Client: A tryptophan sits on a helix of my target, an immunity protein 30 domain-containing protein from Pseudomonas. What does the surface around it want from a 66-residue minibinder?

The target sequence is: MHPSLKQALDIINIERNVAEYTQAFDAVHDVVSVFGELDLANRLFAEIPRTVPEELVAELFNLLAWQTNDNGAAMTREVETWLREQQDPRKLRIAMSLDVYPFPDAQEMHQVLSTLAVAIPEVATMCQTLMTSRKART

The starting binder is: MKVRLRKYLPSGWTAFISFRNKDWFVVLRRGKKKRIISLPDRARIDPAYARWQYERIAREYEEEGQ

The two are predicted to dock like this:
Amino acid sequence: MHPSLKQALDIINIERNVAEYTQAFDAVHDVVSVFGELDLANRLFAEIPRTVPEELVAELFNLLAWQTNDNGAAMTREVETWLREQQDPRKLRIAMSLDVYPFPDAQEMHQVLSTLAVAIPEVATMCQTLMTSRKART
Amino acid sequence: MKVRLRKYLPSGWTAFISFRNKDWFVVLRRGKKKRIISLPDRARIDPAYARWQYERIAREYEEEGQ
């Protein structure tokens, strides 16, 4: 794992426990500088060991969205692709743990997550929670 | 509440953008003064819009006398 990426994960892990990010902003900026923005979510997912907690990876992605030139738009499309592929439960849980709802169209999110809940039962509760929360707010 | 950005303004105000349960808030603090502004629903699916609202509100607090 690249040292800048390890440093960012270590700092986020410390600072998320106190609910105030200070050093994490600079550390995440350095990750973007080192890795660039092309295919970023897929490349980081592949480089991060599967022993790293999924919620920590999701938090990294949430902070990265504020550091990219497109405000995380390309990364959002990558994790939406993960939700359409419906293959790796780790990718699916990360994609559903982000700050924003996947898919701008609520009907598309409902269709994808409804199918996913049937196809991969171990993430069904996450799918239902997300679908319910989005309907309640429309 | 999770803070996603923080900016210290020349006025002495600090502007935060914060997140809770898919809701976005701009929090402004100076000493004991605090203001909380809920962002429109679009922020829940559009980080660029959330950032734009944050920057717009922060600019309103850049000058002393707020």
């Amino acid at each position: 794992m690249h040292p800048s990426l390890k440093q960012a994960l270590d700092i986020i892990n410390i600072e998320r426990n106190v609910a105030e990010y200070t050093q994490a902003f600079d550390a995440v900026h350095d990750v973007v500088s080192v890795f660039g923005e092309l295919d970023l979510a897929n490349r980081l997912f592949a480089e991060i060991p599967r022993t790293v907690p999924e919620e920590l990876v999701a938090e990294l992605f949430n902070l990265l969205a504020w550091q990219t030139n497109d405000n995380g738009a390309a990364m959002t499309r990558e994790v939406e692709t993960w939700l359409r592929e419906q293959q790796d439960p780790r990718k699916l849980r990360i994609a559903m743990s982000l700050d924003v709802y996947p898919f701008p169209d609520a009907q598309e999110m409902h269709q994808v997550l409804s199918t996913l809940a049937v196809a991969i039962p171990e993430v069904a509760t996450m799918c239902q929670t997300l679908m319910t929360s989005r309907k309640a707010r429309t | 509440m999770k803070v996603r950005l923080r900016k210290y303004l020349p006025s002495g105000w600090t502007a935060f953008i914060s997140f809770r349960n898919k809701d976005w808030f701009v929090v402004l603090r100076r000493g004991k003064k605090k203001r909380i502004i809920s962002l429109p629903d679009r922020a829940r699916i559009d980080p660029a819009y959330a950032r734009w609202q944050y920057e717009r509100i922060a600019r309103e607090y850049e000058e002393e006398g707020q």

Consultant: The structures here are generated by a model, and every effect on binding is predicted from them, not measured. The starting binder has no reliable placement on the target, so its contacts are unknown.

Client: What does D41N, in the binder's first helix, do?

Consultant: It ranks worse than the start. The substitution removes a negative charge while keeping a similar shape, but the mutant cannot be placed either, so no contact explains the result.

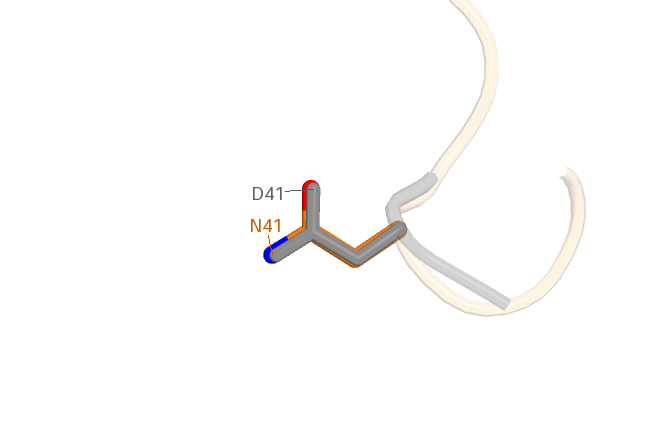
D41N, with the old binder laid onto the new pose, the old side chain gray and the new one orange; target residues, blue in close-ups, are too distant to draw. In every panel, a dashed line is a polar contact in that particular model; the text goes by what most predictions agree on, which may be fewer bonds.

Client: And A50F, in the binder's second helix?

Consultant: That is predicted to be damaging, and the pose stays uncertain. A large ring may be hard to accommodate in place of a methyl group, though there are no contacts to confirm it.

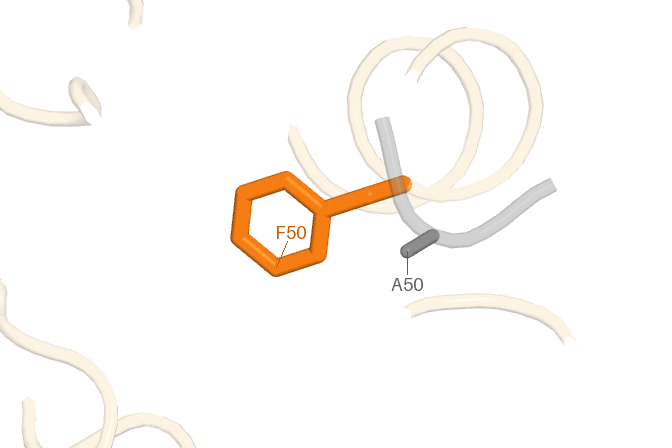
A50F, with the old binder laid onto the new pose and no target residue near enough to draw.

Client: How about V3D, on the binder's first strand?

Consultant: The mutant ranks worse than the start and has no settled pose. Aspartate generally suits a strand less well than valine, which is one possible reason.

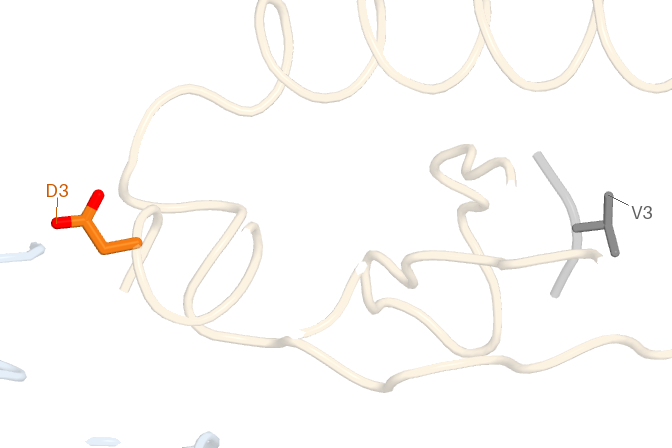
V3D, with the old binder overlaid on the new pose and no target residue in range.

Client: What about P47R, in the binder's second helix?

Consultant: The proline has no contacts that can be assigned. Its replacement ranks far better, and this mutant becomes the working design. The binder now has a defined pose, in which R47 lies against target A65, W66, N71 and V100 and hydrogen-bonds to T76. Arginine's long stem and polar tip probably suit this mixed surface, and losing proline may also help the helix.

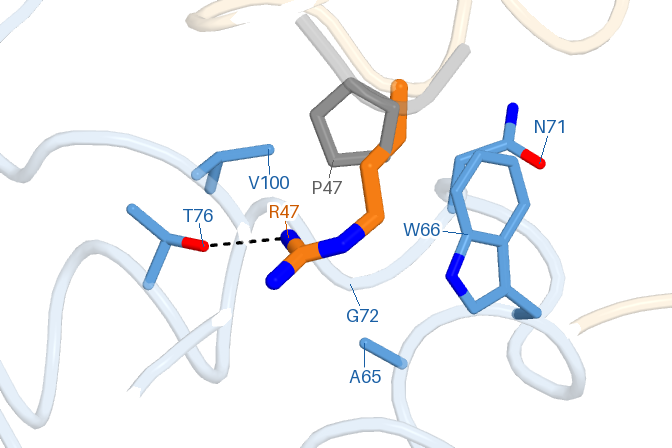
P47R among target A65, W66, N71, G72, T76 and V100.

Client: In that pose, binder A50 rests against target W66. What happens with A50E?

Consultant: It is predicted to be severely damaging, and the binder no longer has a dependable placement. Glutamate may be too large, or too costly to bury, beside the tryptophan.

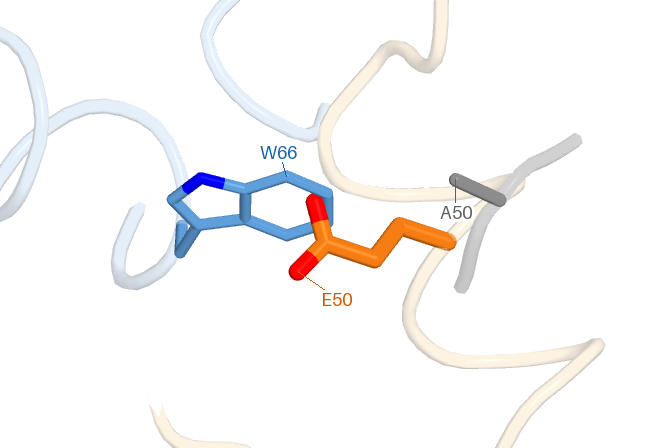
A50E laid onto the earlier design's pose, beside target W66.

Client: Binder A43, in the first helix, just grazes target V100. How does A43Y fare?

Consultant: It ranks about the same, so alanine stays. The tyrosine finds no lasting partner, and binder R51 loses its packing against target N71. Extra bulk here seems to add no useful interface.

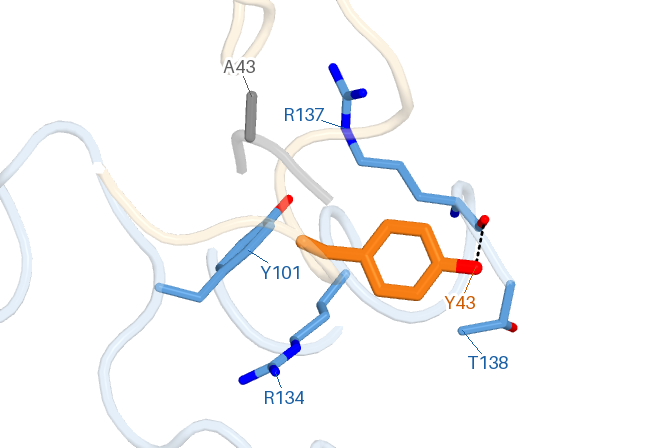
A43Y, with the old binder laid onto the new pose, near target Y101, R134, R137 and T138.

Client: Binder R47 touches target A65, W66, N71, V100 and T76. What does R47E do?

Consultant: The mutant ranks far worse, and its pose becomes uncertain. Glutamate is shorter and oppositely charged, so it probably cannot reproduce those contacts. Since it suits helices well, the result suggests that arginine's benefit goes beyond removing proline.

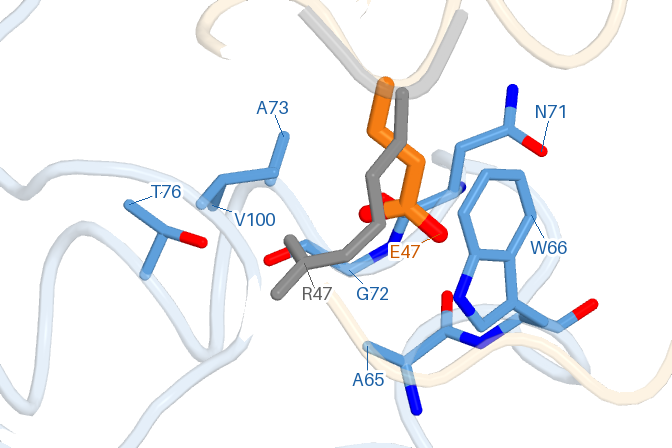
R47E laid onto the earlier design's pose, with target residues including A65, W66, N71, T76 and V100.

Client: Binder L5, on the first strand, sits against target W66. And L5K?

Consultant: Heavy damage is predicted. Lysine makes no consistent target contact, and its neighbors let go too: binder K2 loses its salt bridge to target E59, V3 its packing against target F25, and R6 its hydrogen bond to the target Y21 backbone. Binder R47 gains a salt bridge to target D99, which does not compensate. The leucine's hydrophobic contact probably holds this strand in place.

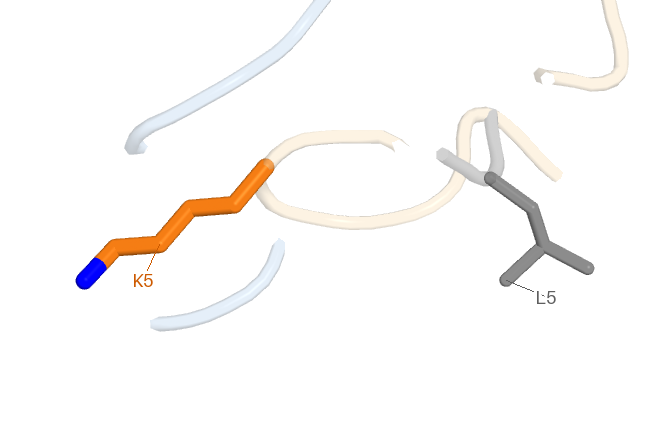
L5K, with the old binder laid onto the new pose and no target residue close enough to show.

Client: On the second strand, binder F19 leans on target D99. What comes of F19V?

Consultant: It is predicted to be advantageous and joins P47R in the working design. Valine still meets D99. Binder K22 gains packing against target V100 but loses a hydrogen bond to the D99 backbone, and binder R51 loses its packing against target N71. A smaller, strand-favoring residue may let the adjacent loop settle better, although these mixed changes give no clear explanation.

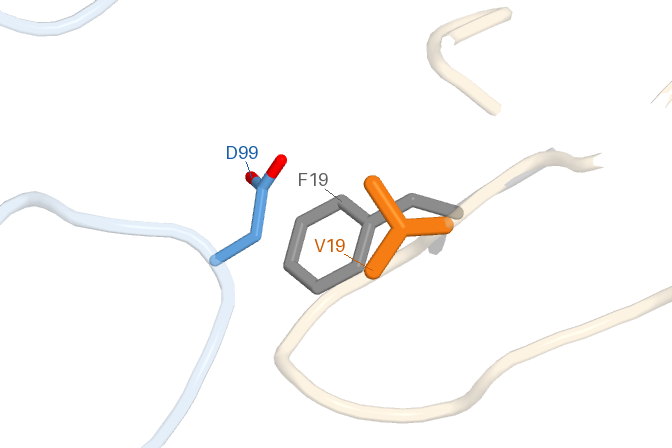
F19V beside target D99.

Client: Binder A50 now only brushes target W66. How does A50K rank?

Consultant: Far worse, with no reliable pose left. Phenylalanine, glutamate and lysine all rank below alanine, albeit in different backgrounds. Because they cover aromatic, acidic and basic chemistry, size is the likeliest shared problem.

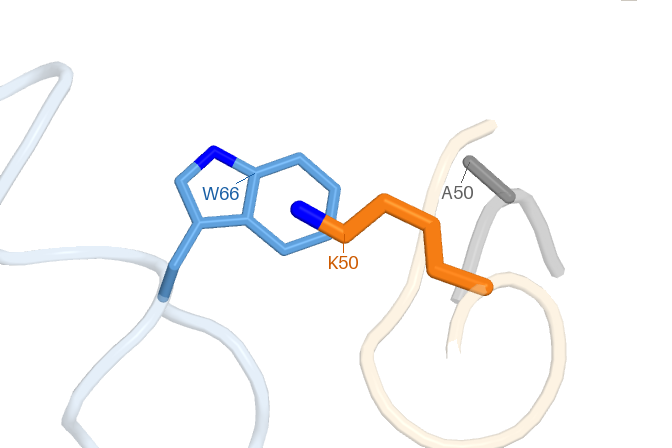
A50K laid onto the earlier design's pose, next to target W66.

Client: Binder S38, on the fourth strand, has no regular partner on the target. What about S38K?

Consultant: The substitution is predicted to be tolerated, with no real gain, and is not carried forward. The lysine sits near the like charge of target R137, while binder R44 gains a hydrogen bond to that residue's backbone. The effects may offset each other, or both may be minor.

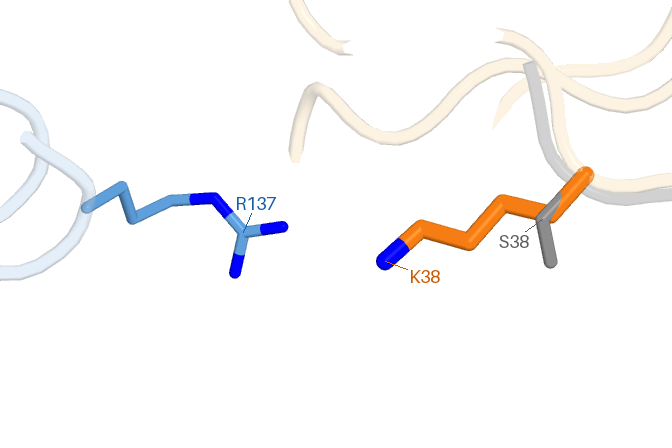
S38K near target R137.

Client: Binder I45, in the first helix, nestles against target Y101 and P104. What does I45D change?

Consultant: The ranking hardly moves, and isoleucine stays. Aspartate makes only glancing contact with target Y101 and R134. Binder R44 loses its backbone hydrogen bond with Y101, while binder R47 gains one to the target N71 backbone. The hydrophobic contact at position 45 appears dispensable.

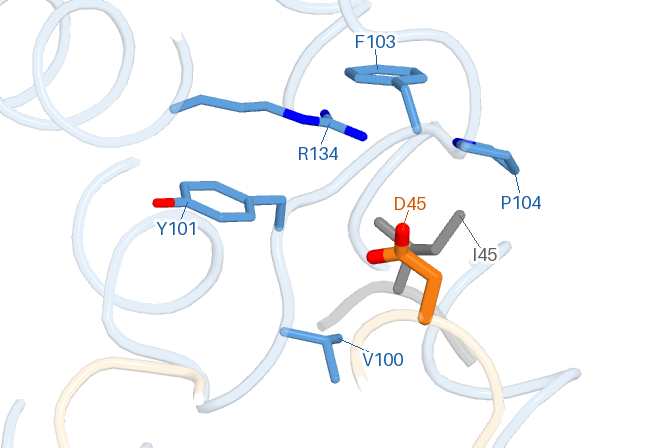
I45D with target V100, Y101, F103, P104 and R134.

Client: In the second helix, binder A48 lightly touches target N71. How about A48N?

Consultant: It ranks level with the working design and is not kept. Asparagine hydrogen-bonds to target N71 and to the backbone of target D70. Those bonds may simply replace bonds to water, which would leave little net gain.

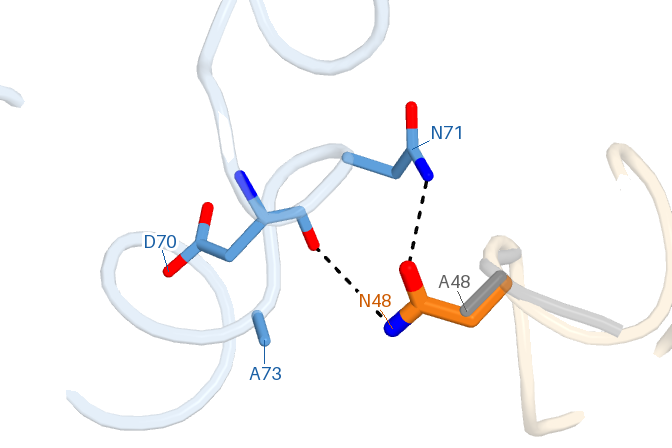
A48N with target D70, N71 and A73.

Client: Binder R4, on the first strand, forms salt bridges with target E59 and D99 and lies against N62 and W66. What happens with R4Q?

Consultant: That mutant ranks far worse. Glutamine touches W66 and hydrogen-bonds to it, but the salt bridges from this position are gone. Binder K2 picks up packing against E59 and a salt bridge to D99 without rescuing the design. The acidic patch seems to need a positive charge delivered from position 4.

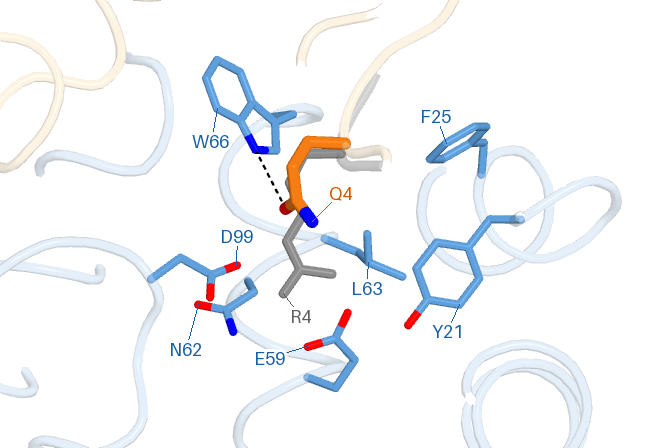
R4Q with target Y21, F25, E59, N62, L63, W66 and D99.

Client: And R4N, replacing that same bridging arginine?

Consultant: It is predicted to be damaging. Asparagine only skims target Y21, L63 and W66. Binder R6 loses its hold on target Y21 and F25, and binder K22 its packing against target D99, although new contacts appear, such as binder L5 against F25. Both neutral amides give up the salt bridges, the likely common cause; the contacts do not show why asparagine costs less.

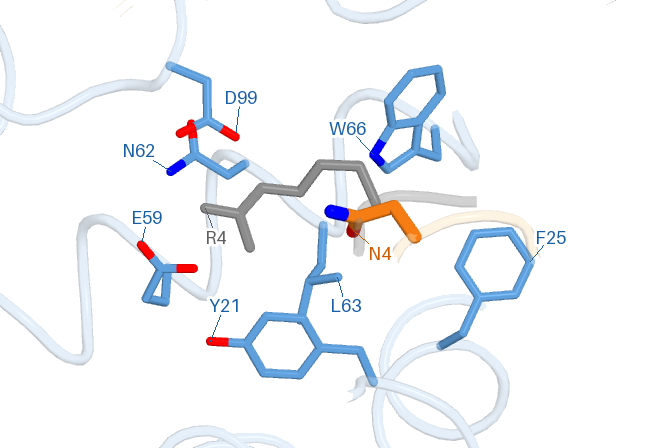
R4N with target Y21, F25, E59, N62, L63, W66 and D99.

Client: Binder V3 rests on target F25. What does V3A do?

Consultant: Alanine is predicted to be tolerated, ranking about the same, so valine remains. The smaller residue leaves F25 and just reaches target Y21. The F25 contact therefore looks optional here, and the earlier cost of aspartate may reflect its charge or poor fit to a strand.

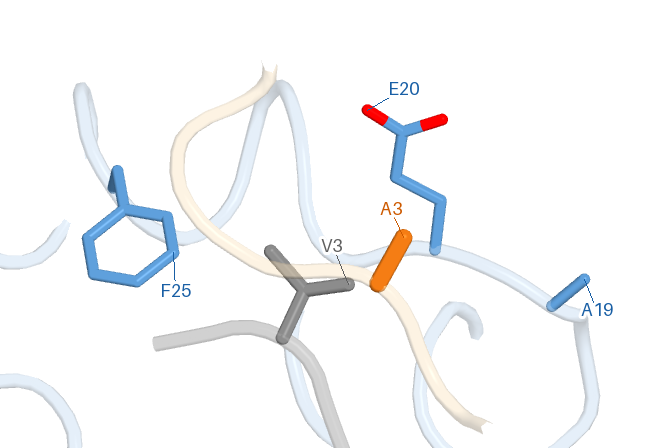
V3A near target A19, E20 and F25.

Client: Binder I17, on the second strand, contacts target W66. How does I17L fare?

Consultant: It ranks better and enters the working design. Leucine lies against the same tryptophan, so a change of partners does not explain the gain. The side chains are equal in size but branch at different points, and leucine's shape may fit the ring more closely.

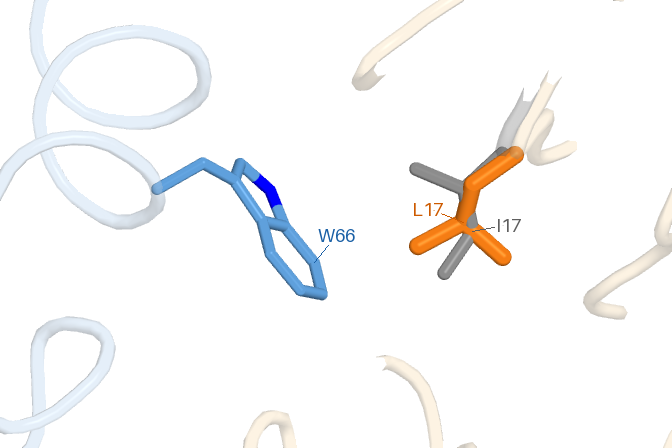
I17L beside target W66.

Client: Binder K22, in a loop, hydrogen-bonds to the target L98 backbone and runs along D99, V100 and Y101. What about K22L?

Consultant: The predicted effect is neutral, and lysine stays. Leucine keeps the packing but lacks the hydrogen bond, while binder W24 gains one to the target D99 backbone. Much of lysine's contribution may come from its hydrocarbon stem.

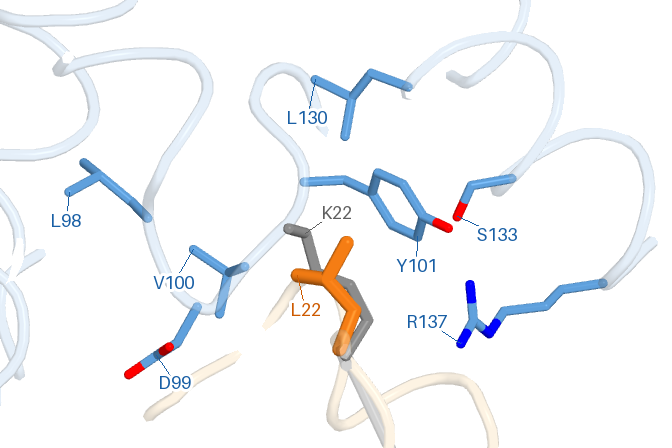
K22L with target residues including L98, D99, V100, Y101 and R137.

Client: Which design ranks best overall?

Consultant: The one carrying P47R, F19V and I17L. It ranks far better than the start and has a confidently predicted interface.

Its sequence is: MKVRLRKYLPSGWTAFLSVRNKDWFVVLRRGKKKRIISLPDRARIDRAYARWQYERIAREYEEEGQ

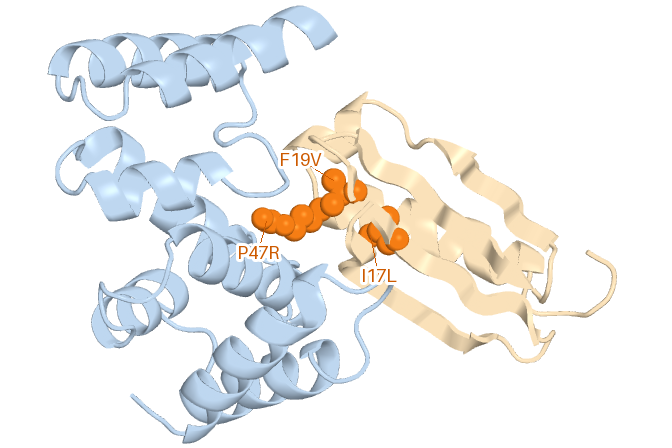
The whole final complex, with the target pale blue, the binder pale orange and the side chains changed by P47R, F19V and I17L as orange spheres.

Client: So what does this target want from a binder?

Consultant: The predictions favor a binder that surrounds target W66. Leucines at binder positions 5 and 17 supply hydrophobic packing there, joined by W24 and R51, whose own importance is untested. They also favor arginine at binder position 47, stretching past the tryptophan to target T76, and at position 4, pairing with target E59 and D99. Smaller side chains do better elsewhere in the binder: alanine at 50, and valine over phenylalanine at 19.

The predictions argue against larger residues at binder position 50, lysine at 5, neutral amides at 4, and proline or glutamate at 47. Aspartate at 3 and asparagine at 41 are disfavored too, though only assessed without a reliable pose. Binder positions 22, 38, 43, 45 and 48 each tolerate a substitution without gain, so the predicted priorities are close fit around the tryptophan and well-placed arginines.